Engineer: The target is a putative type 12 methyltransferase from Paenibacillus.

Target sequence: MGNTDKFEMIANKYDTSERIQIAKVSSNTNIFMAQVLLHIHDVELVLSRLYEVLNESGHLLIVDFNKNEKIVSDMVHNGFDQAELTDMMTKIGYRDIQSKTFYTGSKIFMGYDASLFILDSRK

Starting minibinder: DSPPEEEFEPDDDGAVLVIQDDDGVTIYFFSEDGTVERYHISAPAETLRVIEIPDDENTLILRVGNYVFEISVDDDGKLRVRLRRRQ

This is the structural model for those sequences.
């Protein structure tokens, strides 16, 4: 049974909710997500679960779109405000949170111009 | 699955999840149609994750043991993940 089966990850970009279940592992768990979080219905719950599976000083890195109020979709969030996301993650327990917009592109978010940020955090 | 040795391109709005643990690194690519591709790289657990944000602002570098993930967005807005083995 491989690591994929242990993580029971279910990605459903077009259904009501999506849960990422990551089996606890016994050491240096680090997680990087690119354009995953905008598909997650309950962002705070998933971030809380990821916090539980990170080992001490493990990192969660998030790449996603900055909030774009021109985007209206029932299937995805319209991006994230870095300060709001940082506040949510701080309340969960993530520490040393730093984020930066690193890319701005034409028509990269549902046909709209948008920008991407990276957020680095640790347990 | 074998470790990828060349550039991956997810679908136009695809997603990437990378999980590093004691057994190595598992990479998931999620396509718009719900297809999930999975790759696993066996690596020692002692590797530390370091993110570098290059001055050119279009490529991120994630280091996982002896592998380097270069994450970029091309001119068409597609997310590219390039996996290289460190020399």

Analyst: All the structures and binding outcomes here are computed predictions, not measurements.

Engineer: The first round is A15L+D23N. Binder A15, in the first strand, rests against target Q35 and V36, while loop residue D23 has no stable contact. Is this a predicted gain in affinity?

Analyst: No, predicted affinity drops. The complex cannot be modelled reliably, so the new contacts are unknown. Leucine may crowd a spot suited to alanine, but the mutations cannot be separated. The starting sequence remains the working design.

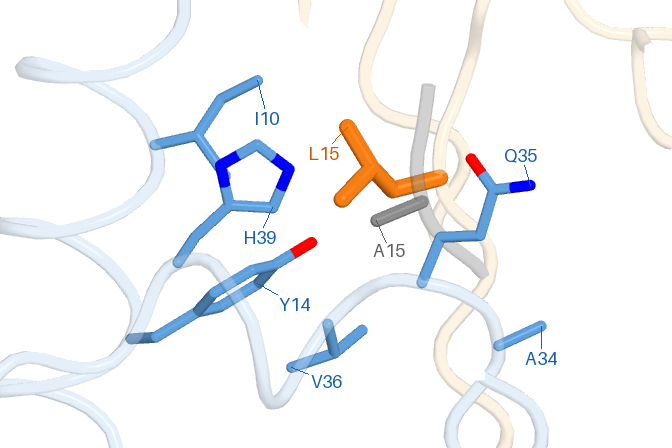
A15L beside target Q35 and V36, with the old side chain gray, the new one orange and target residues blue. Dashes in these pictures mark polar contacts in a single prediction; the description keeps to bonds found in a majority of the models.

Engineer: Next is D13G+G14F. Both binder residues graze target Q35, and D13 also brushes target H39. Would this variant outcompete the working design?

Analyst: Plausibly not; they look evenly matched in the prediction, so neither mutation stays. F14 meets target H39 and G13 makes no lasting contact. The binder shifts, giving up contacts with target L61 and Y103, which may cancel any benefit from the ring.

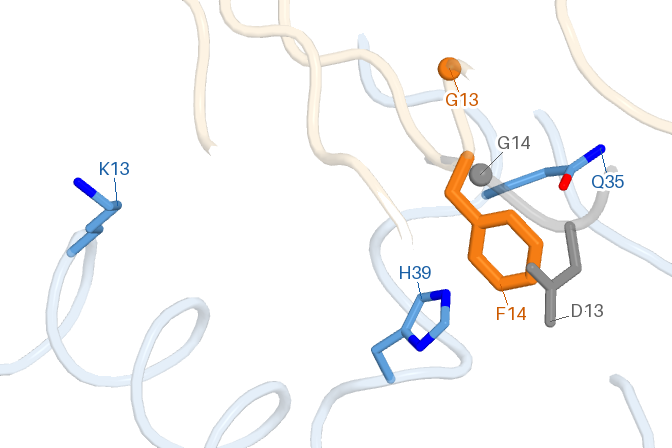
D13G+G14F near target K13, Q35 and H39.

Engineer: Briefly, G77Y+L79A and binding? In the binder's sixth strand, G77 skims target I108 and L79 lies against target A34.

Analyst: The pair is predicted to impair it and is dropped. No reliable arrangement emerges. Tyrosine may be too bulky, or alanine may leave a hydrophobic gap.

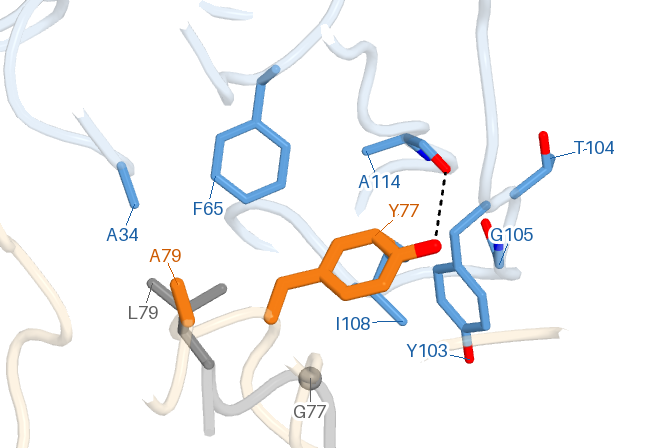
G77Y+L79A with target A34, Y103 and I108.

Engineer: Binder F30, in the second strand, has no regular partner on the target. Will the target be bound less tightly after F30Y?

Analyst: No, about equally tightly in the model, and F30 stays. Y30 lies against target K6 and I10, with a hydrogen bond to K6 involving backbone. The binder moves and its I53 leaves target I118, so this may be an even trade.

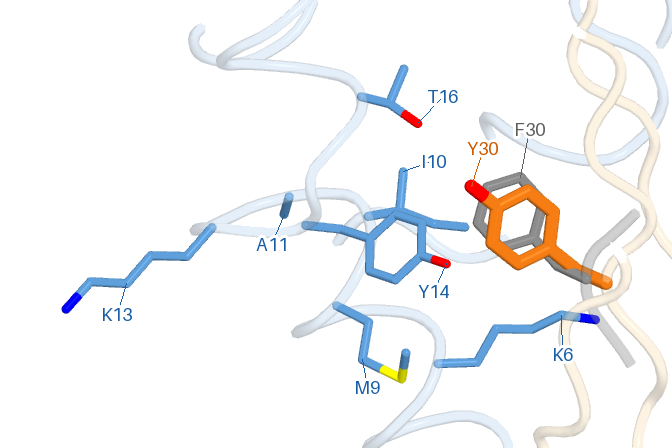
F30Y beside target K6 and I10.

Engineer: In the first strand, binder V16 makes a backbone-to-backbone hydrogen bond with target A34, and binder L17 touches target M33. Describe how V16I+L17I binds compared with the working design.

Analyst: It is predicted to bind more tightly and becomes the working design. I16 keeps the backbone bond, while I17 contacts target V36 instead of M33. The binder resettles, losing its A15 contact with target Q35 and its D74 bond to target Y103. Beta-branched side chains favor strands, so an extra one may steady the pairing, though neither mutation is isolated.

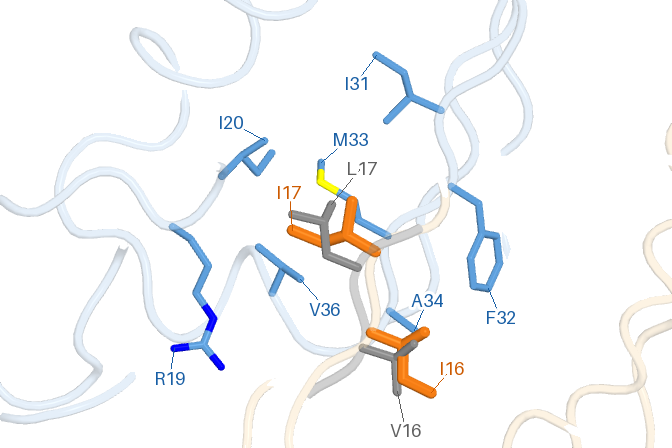
V16I+L17I alongside target M33, A34 and V36.

Engineer: Binder D21 forms a salt bridge with target K24, and binder L79 touches target A34 and Q35. How does D21E+L79M compare with the working design in affinity?

Analyst: The predictions match closely, so it is not adopted. E21 pairs with target K6 instead, and M79 keeps leucine's partners. Both swaps preserve the chemistry, an acid facing lysine and a long hydrophobic side chain, which probably explains the tie.

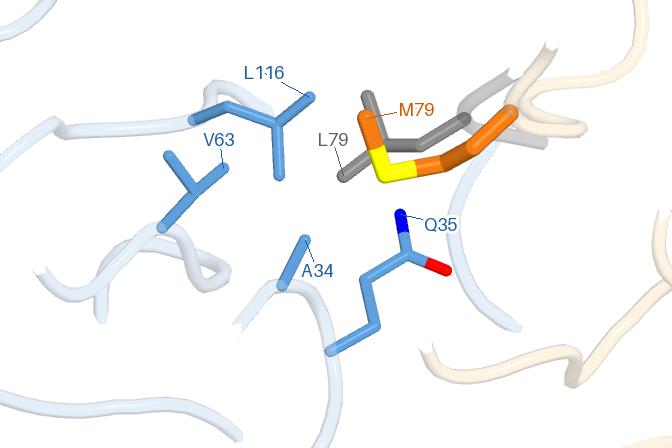
L79M next to target A34 and Q35.

Engineer: Now R38Y+G77I. Binder R38 has no steady partner, and binder G77 lightly touches target Q35 and I108. Does modelled affinity rise?

Analyst: No, it falls, and the pair is discarded. Y38 finds no partner. I77 reaches target I108, but the binder shifts, separating its I19 from target I31 and its L79 from target A34. Both pairs that enlarge G77 have lost, hinting that room there is limited.

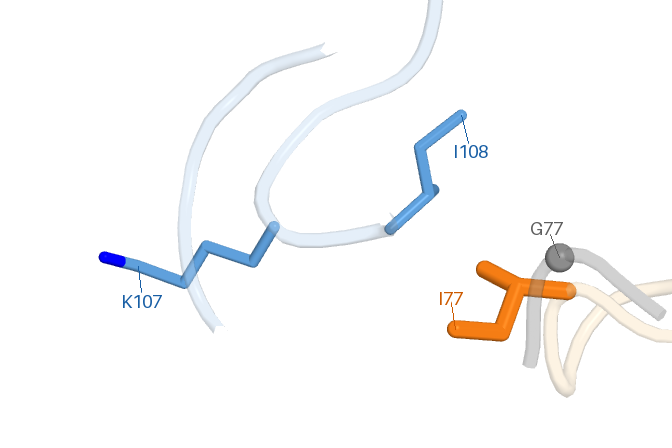
G77I near target K107 and I108.

Engineer: Binder A15 now touches target V36, and binder Y28 makes no consistent contact. Would A15I+Y28N outcompete the working design?

Analyst: No, it is expected to lose, so we leave it. I15 meets target H39 instead of V36, and N28 has no partner. Binder F30 and E32 gain contacts with target Y14 and K6, respectively. Position 15 may again prefer something small, though removing the tyrosine could also matter.

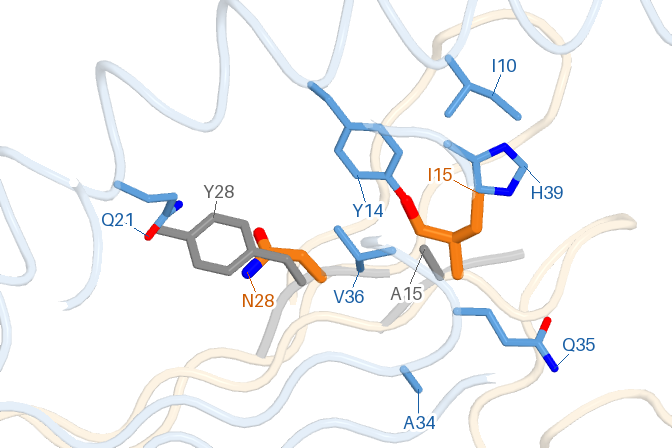
A15I+Y28N with target Y14, V36 and H39.

Engineer: Binder Q20 bonds backbone to backbone with target T29 and N30 and also hydrogen-bonds to N30. Binder D22 sits against target S27. In short, Q20A+D22Q and binding?

Analyst: No real effect is predicted, and the working design stands. A20 retains only the backbone bond to target N30, and Q22 loses touch. Binder V73 and D74 pick up target F102 and Y103, respectively, perhaps compensating. Backbone pairing needs no particular side chain, which may explain the tolerance for alanine.

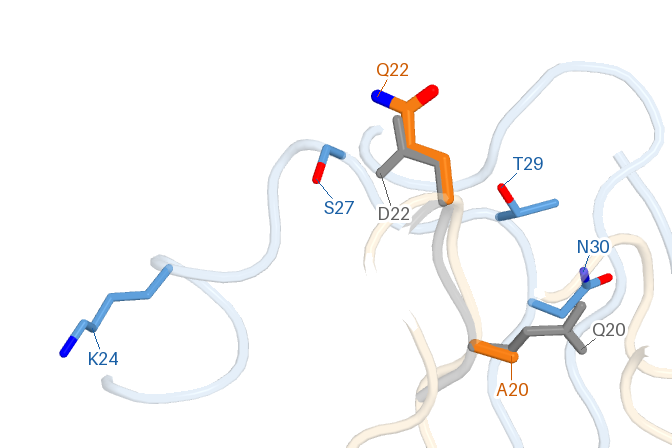
Q20A+D22Q beside target S27, T29 and N30.

Engineer: Binder loop residue I53 just brushes target K100 and I118, while binder L60, in the fourth strand, contacts target F102 and I118. Will the target be held less tightly after I53Q+L60F?

Analyst: Yes, less tightly by prediction, so both revert. Q53 has no lasting contact. F60 adds target F32 and V63, and the binder repositions, gaining among other things a salt bridge from its E52 to target K100. These gains do not explain the loss; the ring may fit awkwardly, or polar glutamine may suit the patch poorly.

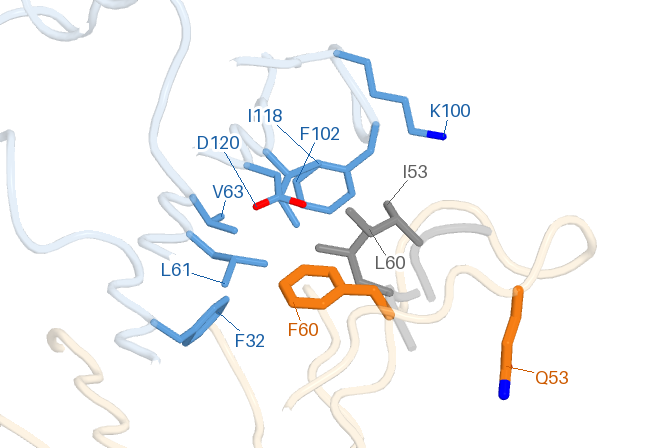
I53Q+L60F among target F32, K100, F102 and I118.

Engineer: Take D13A+I53W. Binder D13 now has no firm contact, and I53 still only grazes target K100 and I118. How does this variant bind relative to the working design?

Analyst: More tightly, according to the model, and it is the new working design. A13 stays out of contact, while W53 spreads over target Q98, K100, I118 and D120. Binder P54 and E57 engage target F102, the latter backbone to backbone, and binder D21 reaches target S26. The broad indole probably anchors the loop by covering isoleucine and the aliphatic stems of polar residues, though D13A may contribute.

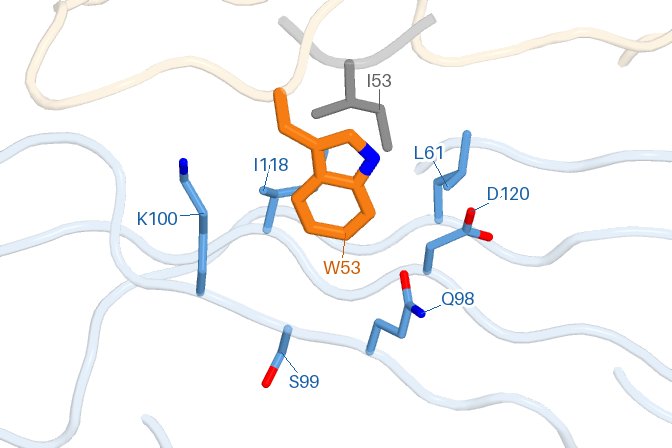
I53W against target Q98, K100, I118 and D120.

Engineer: Then D33I+W53T. Binder D33, in a loop, skims target M1, and W53 covers that patch around target K100 and I118. How does the affinity compare?

Analyst: It is predicted to fall short of the working design and is set aside. Neither new residue holds a contact. The binder shifts, its P54 releasing target K100 and F102 and its D21 leaving target S26. Threonine is probably too small to replace the indole, but D33I may share the blame.

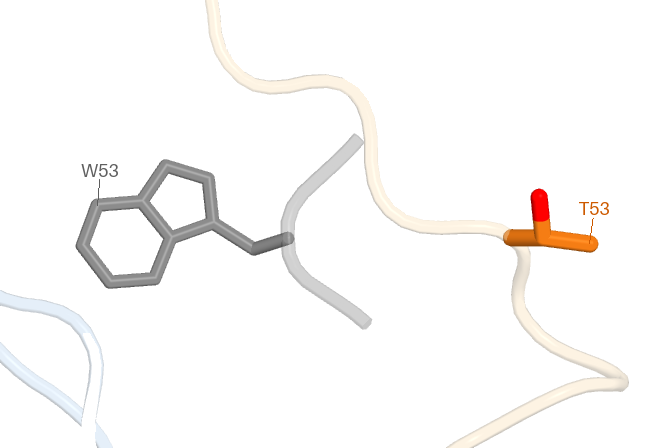
D33I+W53T, showing W53T with the old binder laid onto the new pose and no target residue close enough to draw.

Engineer: In the W53 loop, binder P54 has a backbone hydrogen bond with target K100 and touches target F102. Binder E57 pairs backbones with F102. Is P54R+E57D a gain-of-affinity change?

Analyst: No, it reduces computed affinity and is not kept. Both positions lose their contacts, and binder W53 trades target Q98 and D120 for F102. Either mutation might reshape the loop and unseat the tryptophan.

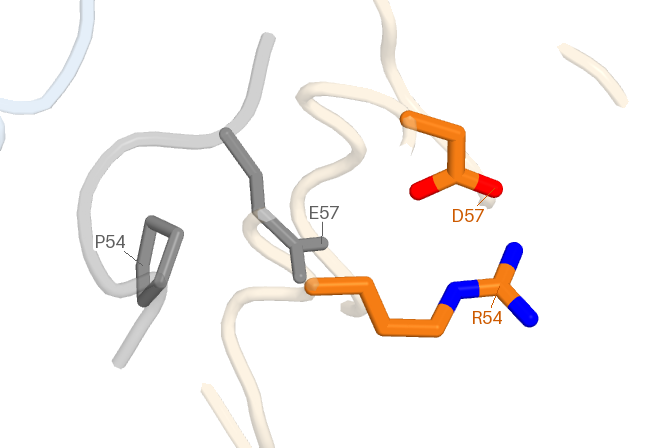
P54R+E57D, with the old binder superimposed on the new pose and no target residue near enough to show.

Engineer: Binder I17 contacts target V36, and binder D33 brushes target M1. Would I17L+D33E beat the working design?

Analyst: No, in the model it would plausibly lose, so I17 and D33 remain. L17 returns to target M33, and E33 has no partner. Binder A15 regains target Q35, but backbone bonds from binder E57 to target F102 and binder G77 to target Q35 disappear. This fits a preference for isoleucine at 17, although D33E clouds the comparison.

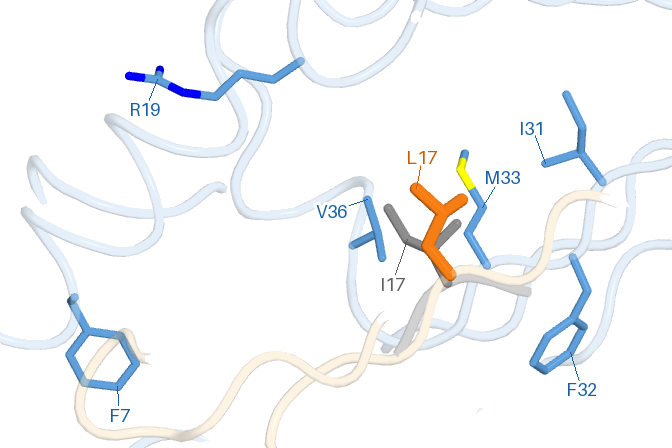
I17L near target M33 and V36.

Engineer: Binder loop residue D55 lightly touches target K100 and F102. Briefly, D55I and binding?

Analyst: It impairs predicted binding and is rejected. I55 makes no stable contact, and binder P54 and E57 lose their backbone bonds to target K100 and F102. Aspartate suits turns and complements the nearby lysine, so a branched hydrophobic residue probably disturbs the loop.

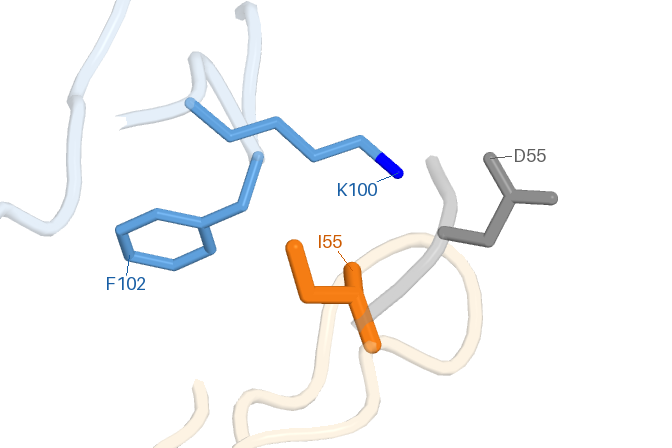
D55I beside target K100 and F102.

Engineer: What about D33L alone, at the binder position that grazes target M1? Will the target be bound less tightly?

Analyst: Yes, the prediction is weaker, so aspartate stays. L33 has no partner, and the backbone bonds of binder E57 and G77 vanish again. Every variant replacing D33 has lost, even with glutamate, so its short acidic side chain may support the binder's own loop. This also weakens the case against W53T and I17L, which each came with a D33 mutation.

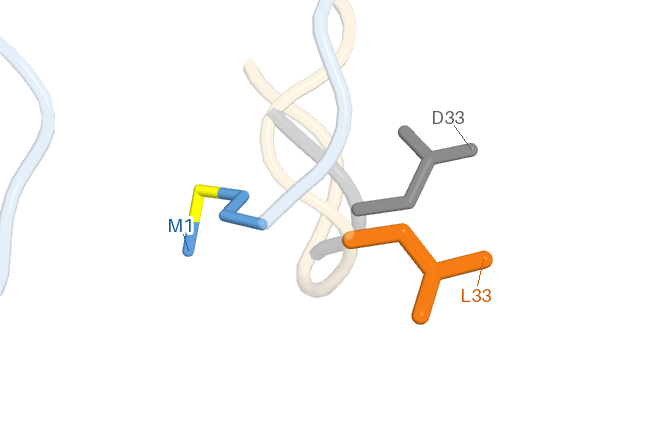
D33L near target M1.

Engineer: Now P54R alone, replacing the binder proline that contacts target K100 and F102. Describe its binding against the working design.

Analyst: It is modelled to bind about the same and is not carried forward. R54 holds no contact, and the binder shifts, losing touches with target S26, V36 and Q98. The contacts do not explain the tie. The earlier loss with P54R+E57D therefore points to E57D or to the combination.

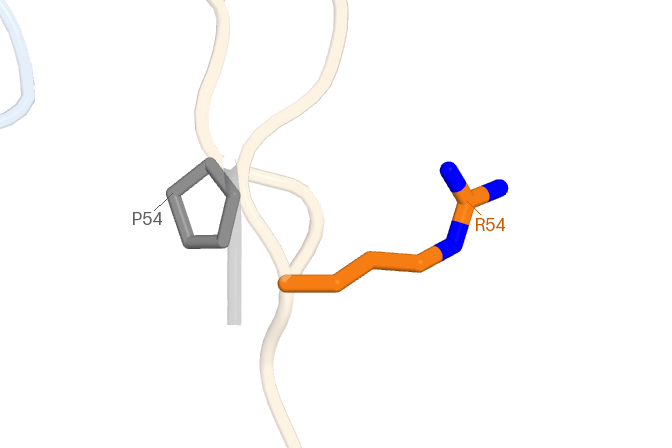
P54R, with the old binder overlaid on the new pose and no target residue within drawing range.

Engineer: Binder loop residue I51 touched target L61 and I118 at the start but now has no steady partner. How does I51P compare in affinity?

Analyst: It is predicted to outperform the working design and replaces it. P51 makes no lasting contact itself, but binder V50 gains target I118 and binder Q20 bonds to the backbone of target N28, while binder D21 leaves target S26. Proline restricts the backbone and may hold the loop in a helpful shape.

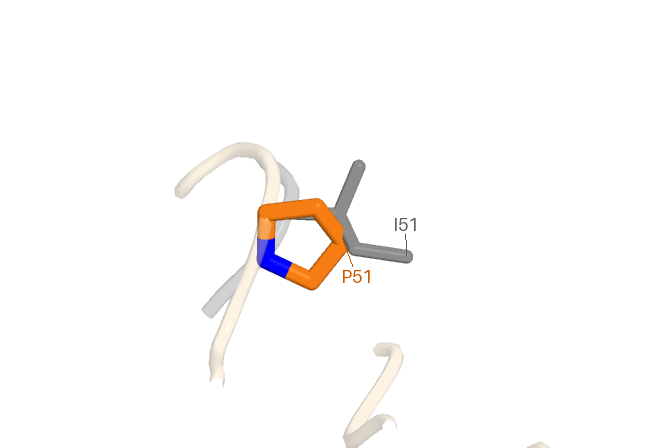
I51P, with no target residue close enough to be drawn.

Engineer: Which design is best overall?

Analyst: That one, carrying D13A+V16I+L17I+I51P+I53W. Its predicted binding is far better than the start's, with a confidently modelled interface.

Final sequence: DSPPEEEFEPDDAGAIIVIQDDDGVTIYFFSEDGTVERYHISAPAETLRVPEWPDDENTLILRVGNYVFEISVDDDGKLRVRLRRRQ

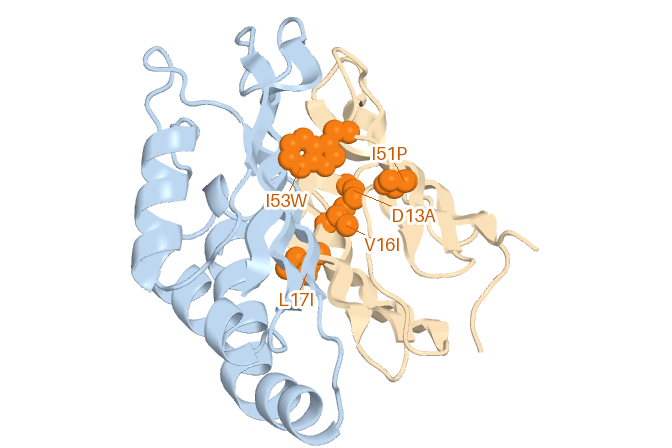
The final complex, target pale blue and binder pale orange, with side chains that differ from the start as orange spheres.

Engineer: What does this target want from a binder?

Analyst: The predictions favor a strand that pairs binder I16, V18 and Q20 with the backbone of target A34, F32 and N30, with beta-branched hydrophobic residues from 16 to 19. Binder V18, L48, L60, L62 and I71 supply aliphatic cover for target F32, while binder V73 and L79 cover target Y103 and A34, respectively.

They also favor a well-shaped binder loop: proline at 51, a broad aromatic at 53 over target K100 and I118, aspartate at 55 for a salt bridge to K100, and backbone bonds from 56 and 57 to target F102.

Avoid hydrophobic replacements for binder D33 and D55. On the weaker evidence of paired mutations, also avoid bulk at binder positions 15, 60 and 77 and shortening E57. Added contacts alone do not reliably improve predicted binding.